Nanobody variants against thioredoxin-like protein 4B

The target is human thioredoxin-like protein 4B: MSFLLPKLTSKKEVDQAIKSTAEKVLVLRFGRDEDPVCLQLDDILSKTSSDLSKMAAIYLVDVDQTAVYTQYFDISYIPSTVFFFNGQHMKVDYGSPDHTKFVGSFKTKQDFIDLIEVIYRGAMRGKLIVQSPIDPKNIPKYDLLYQDI

The starting nanobody, numbered sequentially like the target, is: EVQLVESGGGVVQPGRSLRLSCAASGFTIEEYVMHWVRQAPGKGLEWIGNILLEFFIKYNPSLKSLVTISRDDSTNTLYLQMNSLRAEDTAIYYCARERVLKGLRLRPGDFDSWGKGTLVTVSS

All structures and binding effects here are computed, not measured.

Q: Does R105L, in the binder's CDR3, strengthen, weaken or preserve binding?

A: It roughly preserves it, by this estimate. Binder Arg105 makes a backbone-to-backbone hydrogen bond with target Ile75, whereas leucine only grazes target Ser76. New contacts from neighbouring binder Leu104 and Leu106 may compensate. The starting design remains the template, the best design so far on which each variant is built.

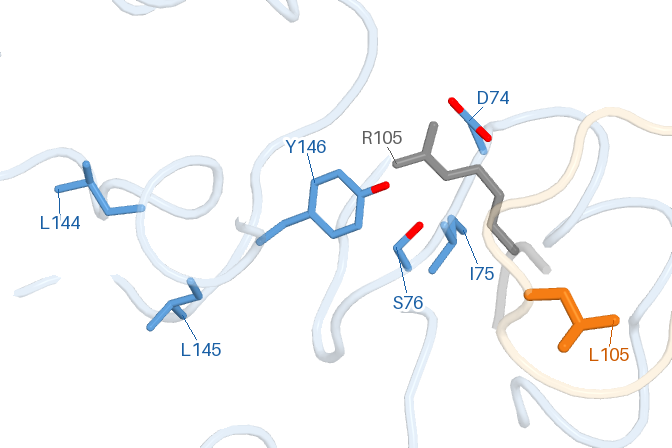
R105L near target Asp74, Ile75 and Ser76, with the old side chain gray, the new one orange and target residues blue. These views use one predicted model apiece and draw its polar contacts as dashes; only those that persist from model to model count as bonds in the text.

Q: What is the expected outcome of L53Q in CDR2 with E98V in CDR3?

A: Probably greatly diminished binding. In the template, binder Leu53 rests against target Asp15 and Ile18, and binder Glu98 hydrogen-bonds to target Gln71. A valine side chain cannot make that bond, but the variant cannot be placed reliably on the target, so the cause is uncertain. Neither substitution is kept.

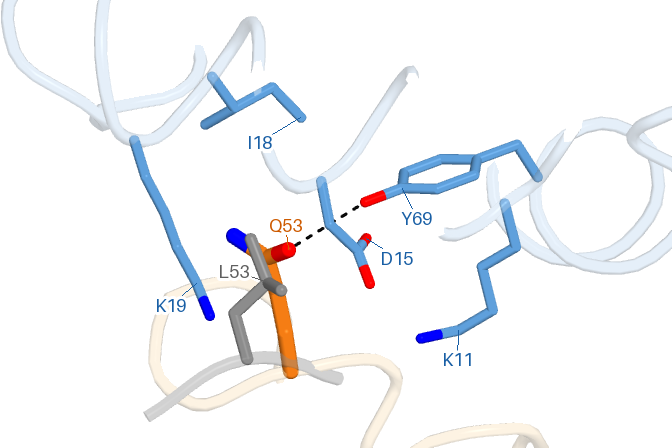
L53Q beside target Asp15, Ile18, Lys19 and Tyr69.

Q: Compared with the template, does R105G improve binding?

A: Yes, predicted binding improves, and this becomes the template. Glycine keeps the backbone bond to target Ile75, while binder Arg107 gains a salt bridge to target Asp74 and binder Pro108 meets target Gln71. The position seems to work through its backbone, and glycine's flexibility may help the loop settle.

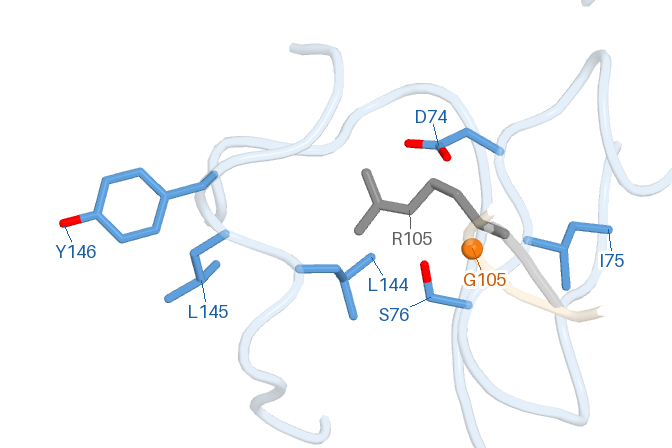
R105G with target Asp74, Ile75 and Ser76.

Q: Do E31F in CDR1 and G105L and P108N in CDR3 together strengthen, weaken or preserve binding?

A: They weaken it sharply, by this estimate, and are dropped. Binder Leu105 lies against target Ile149 instead of bonding to Ile75, and binder Asn108 loses proline's contact with target Gln71. Binder position 31 stays peripheral. A disturbed CDR3 is plausible, though no substitution is isolated.

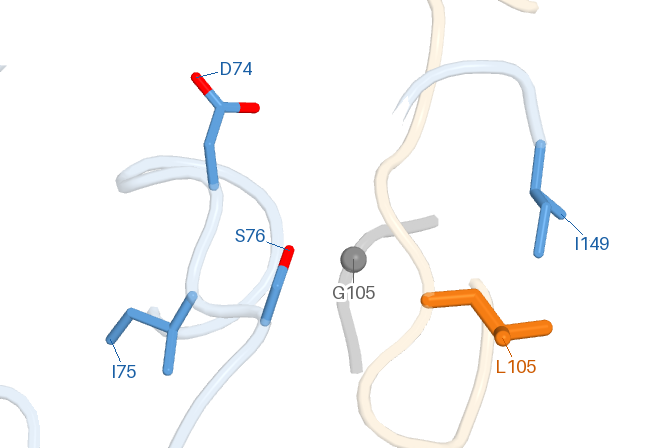
G105L with target Asp74, Ile75, Ser76 and Ile149.

Q: What should we expect from E30D in CDR1, F56L in CDR2 and R-for-L substitution L101R in CDR3?

A: Probably improved binding, and all three enter the template. Binder Asp30 keeps the backbone bond to target Lys11, without glutamate's close approach to the similarly charged target Asp15. Binder Leu56 still touches target Tyr72 and Phe84, though no longer Phe73 or His89. Binder Arg101 retains the backbone bond to target Gln71. Less repulsion or an easier fit among the aromatic rings could explain the gain.

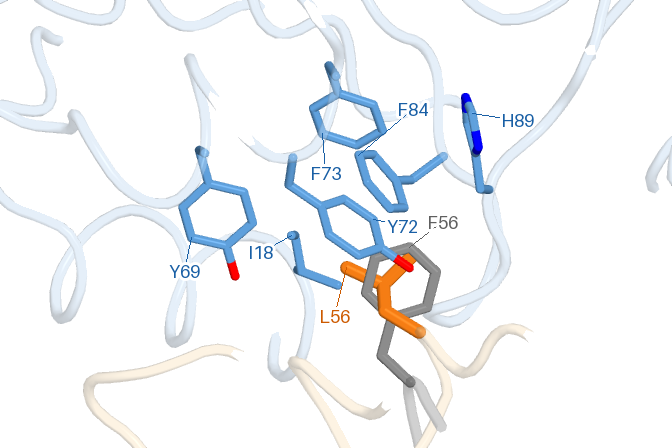
F56L among target Tyr72, Phe73, Phe84 and His89.

Q: Does G103N, in CDR3, bind better than the template?

A: No, predicted binding declines, so glycine stays. Binder Gly103 only brushes target Thr70, and asparagine finds no lasting partner. Nearby, binder Leu104 loses target Val63 and Ile78, and binder Leu106 loses target Asp74. Glycine may permit a turn that positions these neighbours.

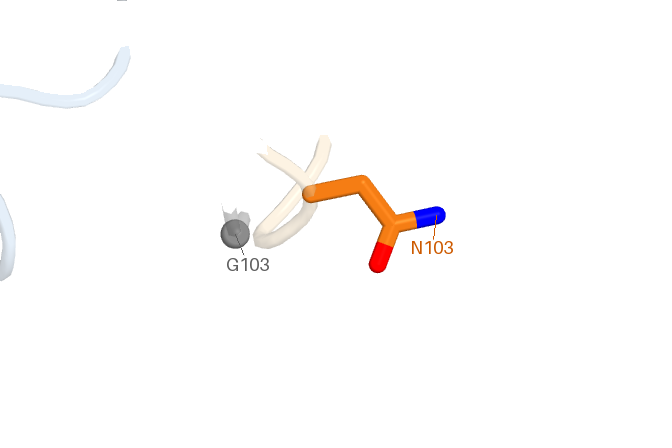
G103N, with no target residue near enough to be drawn.

Q: Do D30S, K58N and R101H, one in each CDR, strengthen, weaken or preserve binding?

A: They preserve it, by this estimate, and the template stands. Binder positions 30 and 101 keep their bonds to target Lys11 and Gln71, which use the binder's backbone and so may tolerate different side chains. Binder Asn58 hydrogen-bonds to target Tyr72, where lysine packed. A salt bridge to target Asp74 returns, but the backbone bond to Ile75 goes.

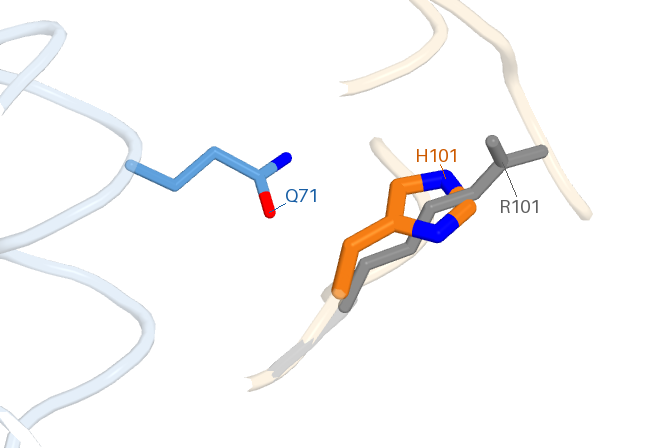
R101H beside target Gln71.

Q: What is the expected outcome of E31D in CDR1 with L53H in CDR2?

A: Probably unchanged binding, so neither is adopted. Binder Asp31 remains at the fringe. Binder His53 keeps leucine's contacts with target Asp15 and Ile18, adds Lys19 and hydrogen-bonds to Tyr69. These gains may be offset as binder Leu106 leaves target Asp74 and Tyr146.

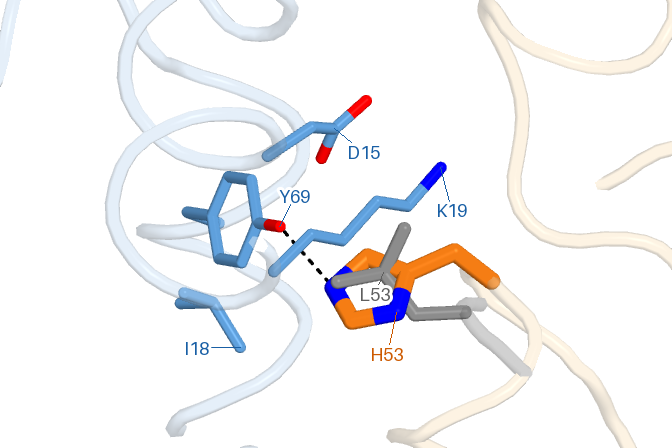
L53H with target Asp15, Ile18, Lys19 and Tyr69.

Q: Does V33I in CDR1 with L106G in CDR3 improve on the template?

A: Yes, modelled binding improves, and both are carried forward. Binder Val33 packs against target Tyr72, while isoleucine, one carbon larger, also reaches Val68 and Gln71 on the same helix. Binder Gly106 gives up leucine's packing against target Asp74 and Tyr146. Fuller coverage of the helix, a more flexible CDR3, or both may be responsible.

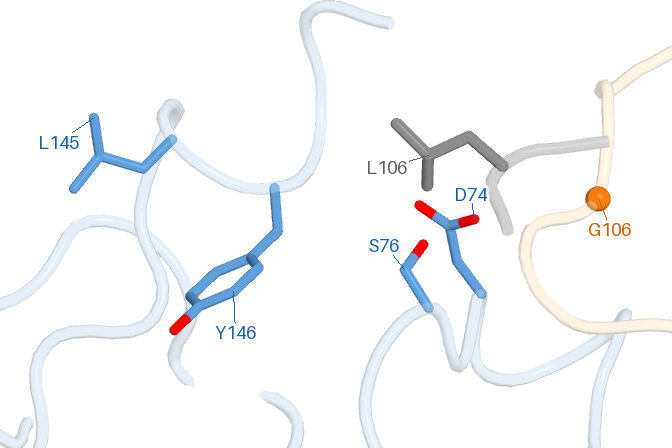
L106G near target Asp74, Ser76 and Tyr146.

Q: Does I33H, in CDR1, strengthen, weaken or preserve binding?

A: It weakens it greatly, by this estimate, and isoleucine stays. Histidine touches target Val68 and Tyr72 but loses Gln71, and binder Leu56 and Lys58 lose their hydrogen bonds to target Tyr72. A flat, polar ring seems to suit this helix less well than a branched hydrocarbon, with effects spreading into CDR2.

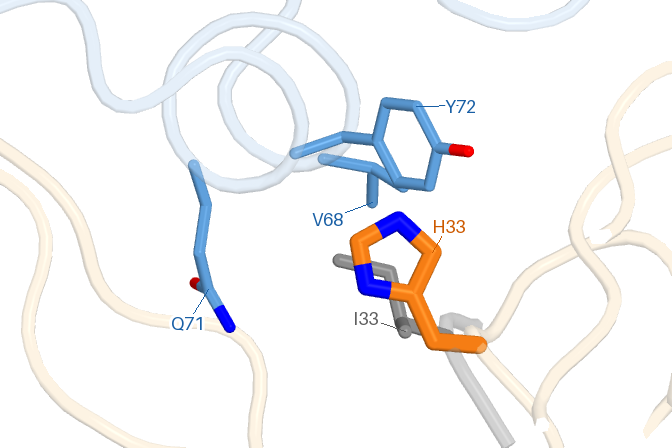
I33H against target Val68, Gln71 and Tyr72.

Q: What should we expect from L52P and L56F, both in CDR2?

A: Probably much weaker binding, so both leucines remain. Binder Pro52 keeps target Tyr69 and Tyr72 and gains a backbone bond to Lys11, but loses Val68. Binder Phe56 adds target His89 but loses the backbone bond to Tyr72, a residue that binder Lys58 also releases. Proline's rigidity or phenylalanine's bulk could be displacing the loop.

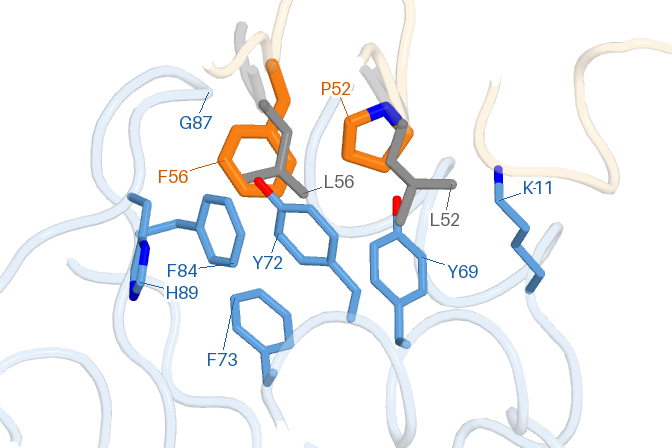
L56F and L52P with target Lys11, Tyr69, Tyr72, Phe84 and His89.

Q: Compared with the template, does L52I in CDR2 improve binding?

A: No, predicted binding is on a par, and leucine stays. Isoleucine covers the same target Val68, Tyr69 and Tyr72, and adds packing and a backbone bond to Lys11. However, binder Leu56 loses target Tyr72 and binder Ile33 loses target Gln71, so the exchanges may cancel.

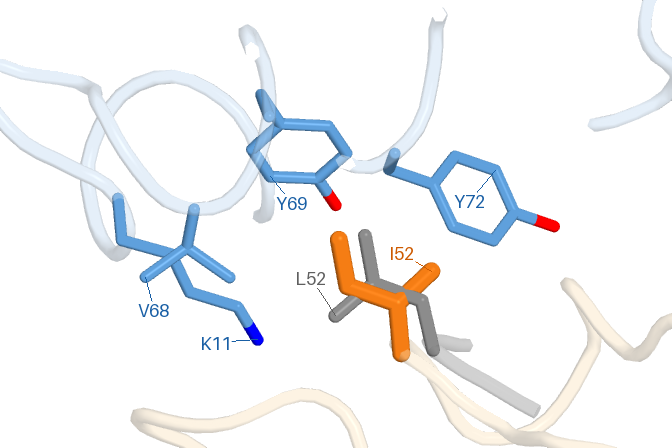
L52I with target Lys11, Val68, Tyr69 and Tyr72.

Q: Does G109P, in CDR3, strengthen, weaken or preserve binding?

A: It strengthens it slightly, by this estimate, and joins the template. Glycine has no consistent partner here, and proline only skims target Tyr146. Binder Gly106 gains a backbone bond to target Asp74, while binder Leu104 loses target Ile78. Proline may help indirectly by steadying the loop.

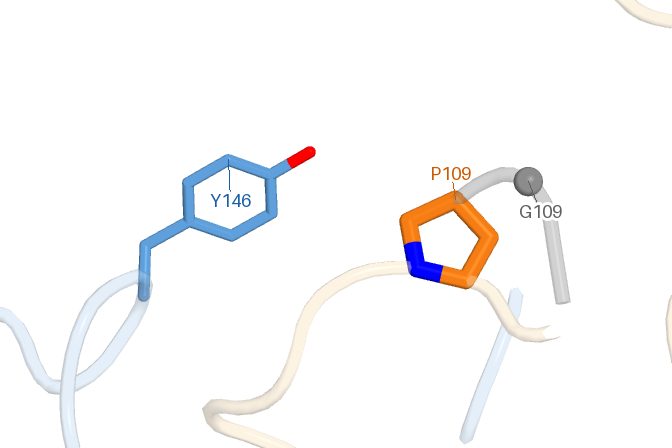
G109P near target Tyr146.

Q: What is the expected outcome of L104Y in CDR3?

A: Probably slightly diminished binding, so it is set aside. Binder Leu104 sits against target Val63 and Ser76, and tyrosine extends this to Ile75, Tyr77 and Ile78. Yet binder Gly106 loses its backbone bond to target Asp74. Accommodating the ring may cost a little more than its wider contact repays.

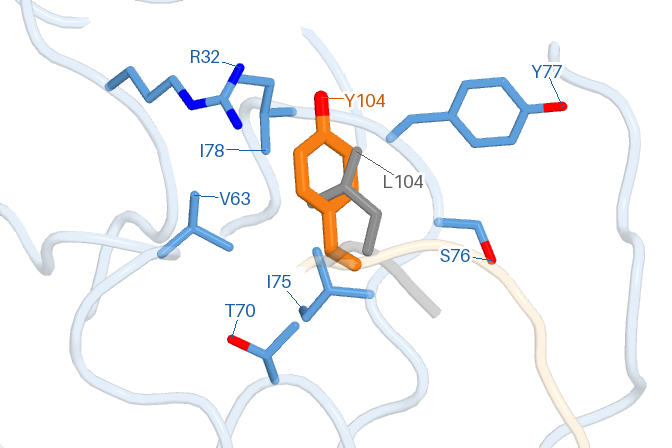
L104Y among target Val63, Ile75, Ser76, Tyr77 and Ile78.

Q: Does I29L in CDR1 with L53N in CDR2 bind better than the template?

A: No, computed binding is about level, and neither is kept. Binder position 29 makes no lasting contact in either form. Binder Asn53 trades leucine's packing against target Asp15 and Ile18 for hydrogen bonds to Asp15 and Tyr69, suggesting that this partly polar patch accepts either chemistry.

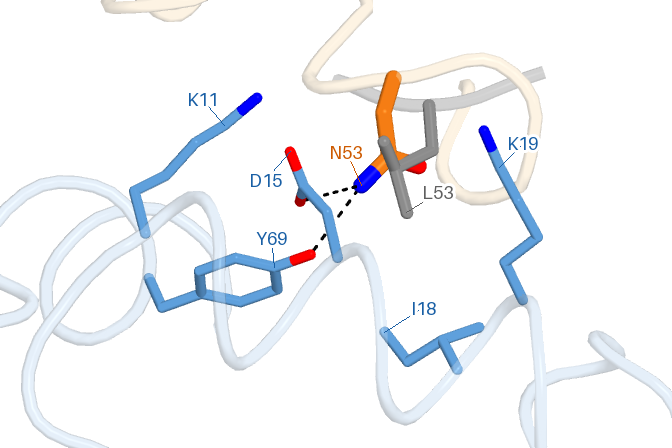
L53N beside target Asp15, Ile18 and Tyr69.

Q: Does L104S, in CDR3, strengthen, weaken or preserve binding?

A: It weakens it, by this estimate, so leucine remains. Serine abandons target Val63 and Ser76 and only grazes Gln71 and Asp74. Binder Gly105 and Gly106 lose their backbone bonds to target Ile75 and Ser76. Leucine may be a hydrophobic anchor that small, polar serine cannot replace.

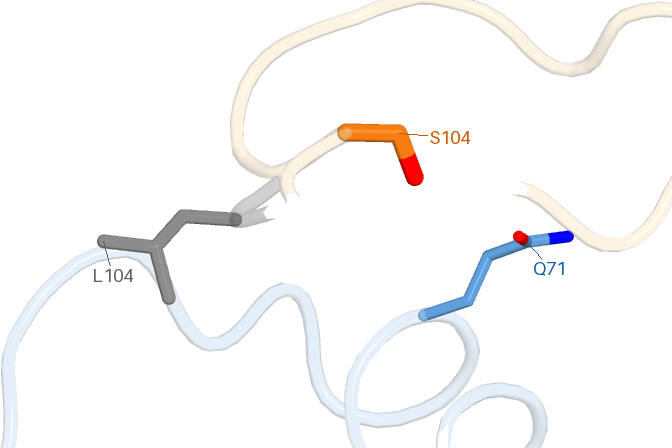
L104S near target Gln71, with the old binder overlaid on the new pose.

Q: What should we expect from L56W in CDR2 with R99Q in CDR3?

A: Probably far weaker binding, and the template is unchanged. Binder Trp56 keeps leucine's contacts and adds target Ile18, while binder Gln99 keeps the backbone bond to target Gln71. Backbone bonds from binder Ile57 to target Tyr72 and from binder Gly106 to target Ser76 disappear. Crowding by tryptophan is possible, but the contacts do not clearly explain so large a drop.

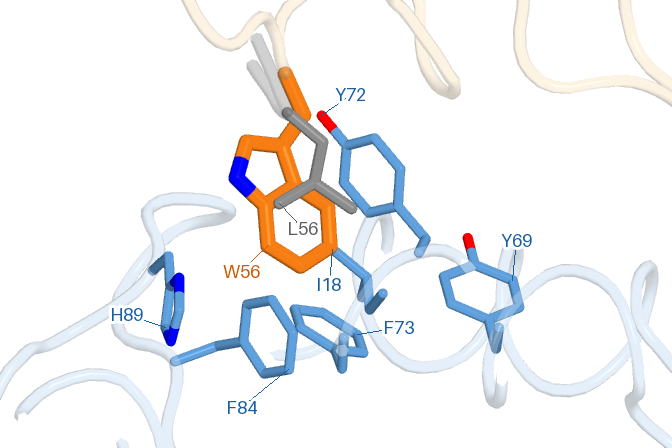
L56W among target Ile18, Tyr72, Phe73, Phe84 and His89.

Q: Do L53N and F55W in CDR2, with G106V in CDR3, improve on the template?

A: No, predicted binding is similar, and none is adopted. Binder Asn53 again swaps packing for hydrogen bonds to target Asp15 and Tyr69. Binder Phe55 touches target Gln88, whereas tryptophan spreads over Asp15, Ile18, Lys19 and Gly87. Binder Val106 packs against target Asp74 and Tyr146 but lacks glycine's backbone bonds to Asp74 and Ser76. Gains and losses may balance.

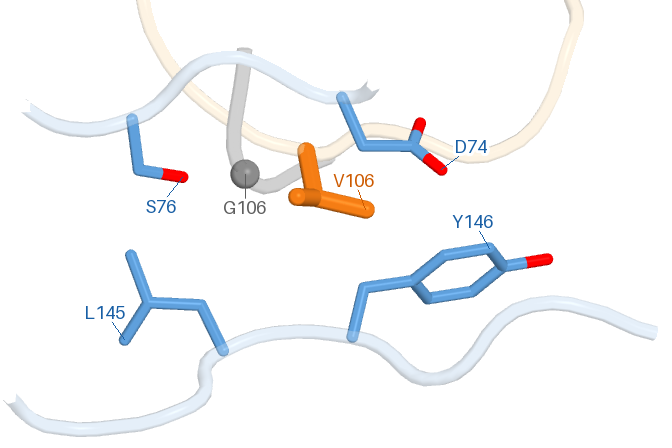
G106V near target Asp74, Ser76 and Tyr146.

Q: Do E31I, K58I and R99A, one in each CDR, strengthen, weaken or preserve binding?

A: They preserve it, by this estimate, and the template stands. Binder Ile31 settles against target Lys11, which glutamate only brushed. Binder Ile58 loses lysine's hydrogen bond to target Tyr72 but still packs there and reaches Ile149. Binder Ala99 keeps the backbone bond to target Gln71, suggesting that the arginine side chain is dispensable for it.

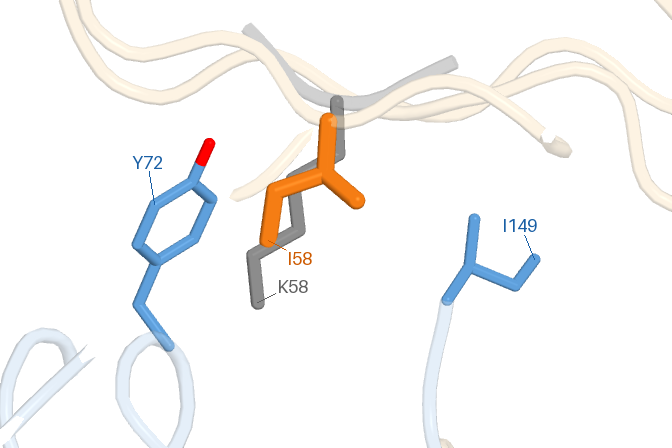
K58I with target Tyr72 and Ile149.

The best design overall carries E30D, V33I, F56L, L101R, R105G, L106G and G109P. It is predicted to bind far better than the start, with a confidently modelled interface.

Its sequence is: EVQLVESGGGVVQPGRSLRLSCAASGFTIDEYIMHWVRQAPGKGLEWIGNILLEFLIKYNPSLKSLVTISRDDSTNTLYLQMNSLRAEDTAIYYCARERVRKGLGGRPPDFDSWGKGTLVTVSS

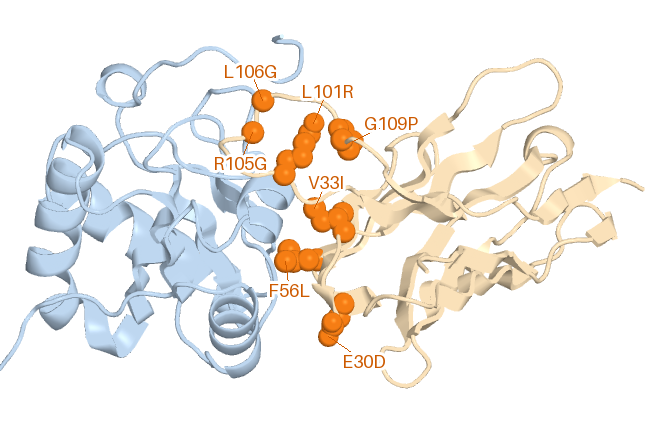
The final complex, with the target pale blue, the binder pale orange and side chains that differ from the start as orange spheres.

The predictions favor a binder that covers the target helix bearing Val68, Gln71 and Tyr72 with medium-sized hydrophobic side chains: isoleucine at binder position 33, leucine or isoleucine at 52, and leucine at 56, which also reaches target Phe84 and His89. Hydrogen bonds complete this patch, from binder residues 56 to 58 to target Tyr72, and from binder Glu98 and the backbone at 99 and 101 to target Gln71.

Along the target loop from Asp74 to Ser76, they favor backbone hydrogen bonding, with binder Leu104 as the likely anchor, glycine at 103 and 105, and a slight benefit from Pro109. Glycine also suits binder position 106, though its contribution is not isolated. Binder positions 30, 31, 53, 58 and 101 appear more permissive.

The predictions argue against histidine at binder position 33, asparagine at 103, and serine or, more mildly, tyrosine at 104. Aromatic residues at 56, proline at 52 and valine at 98 also deserve caution, although the evidence comes only from combined substitutions. On this target, extra side-chain contact often brings no predicted gain when backbone hydrogen bonds are lost along the way.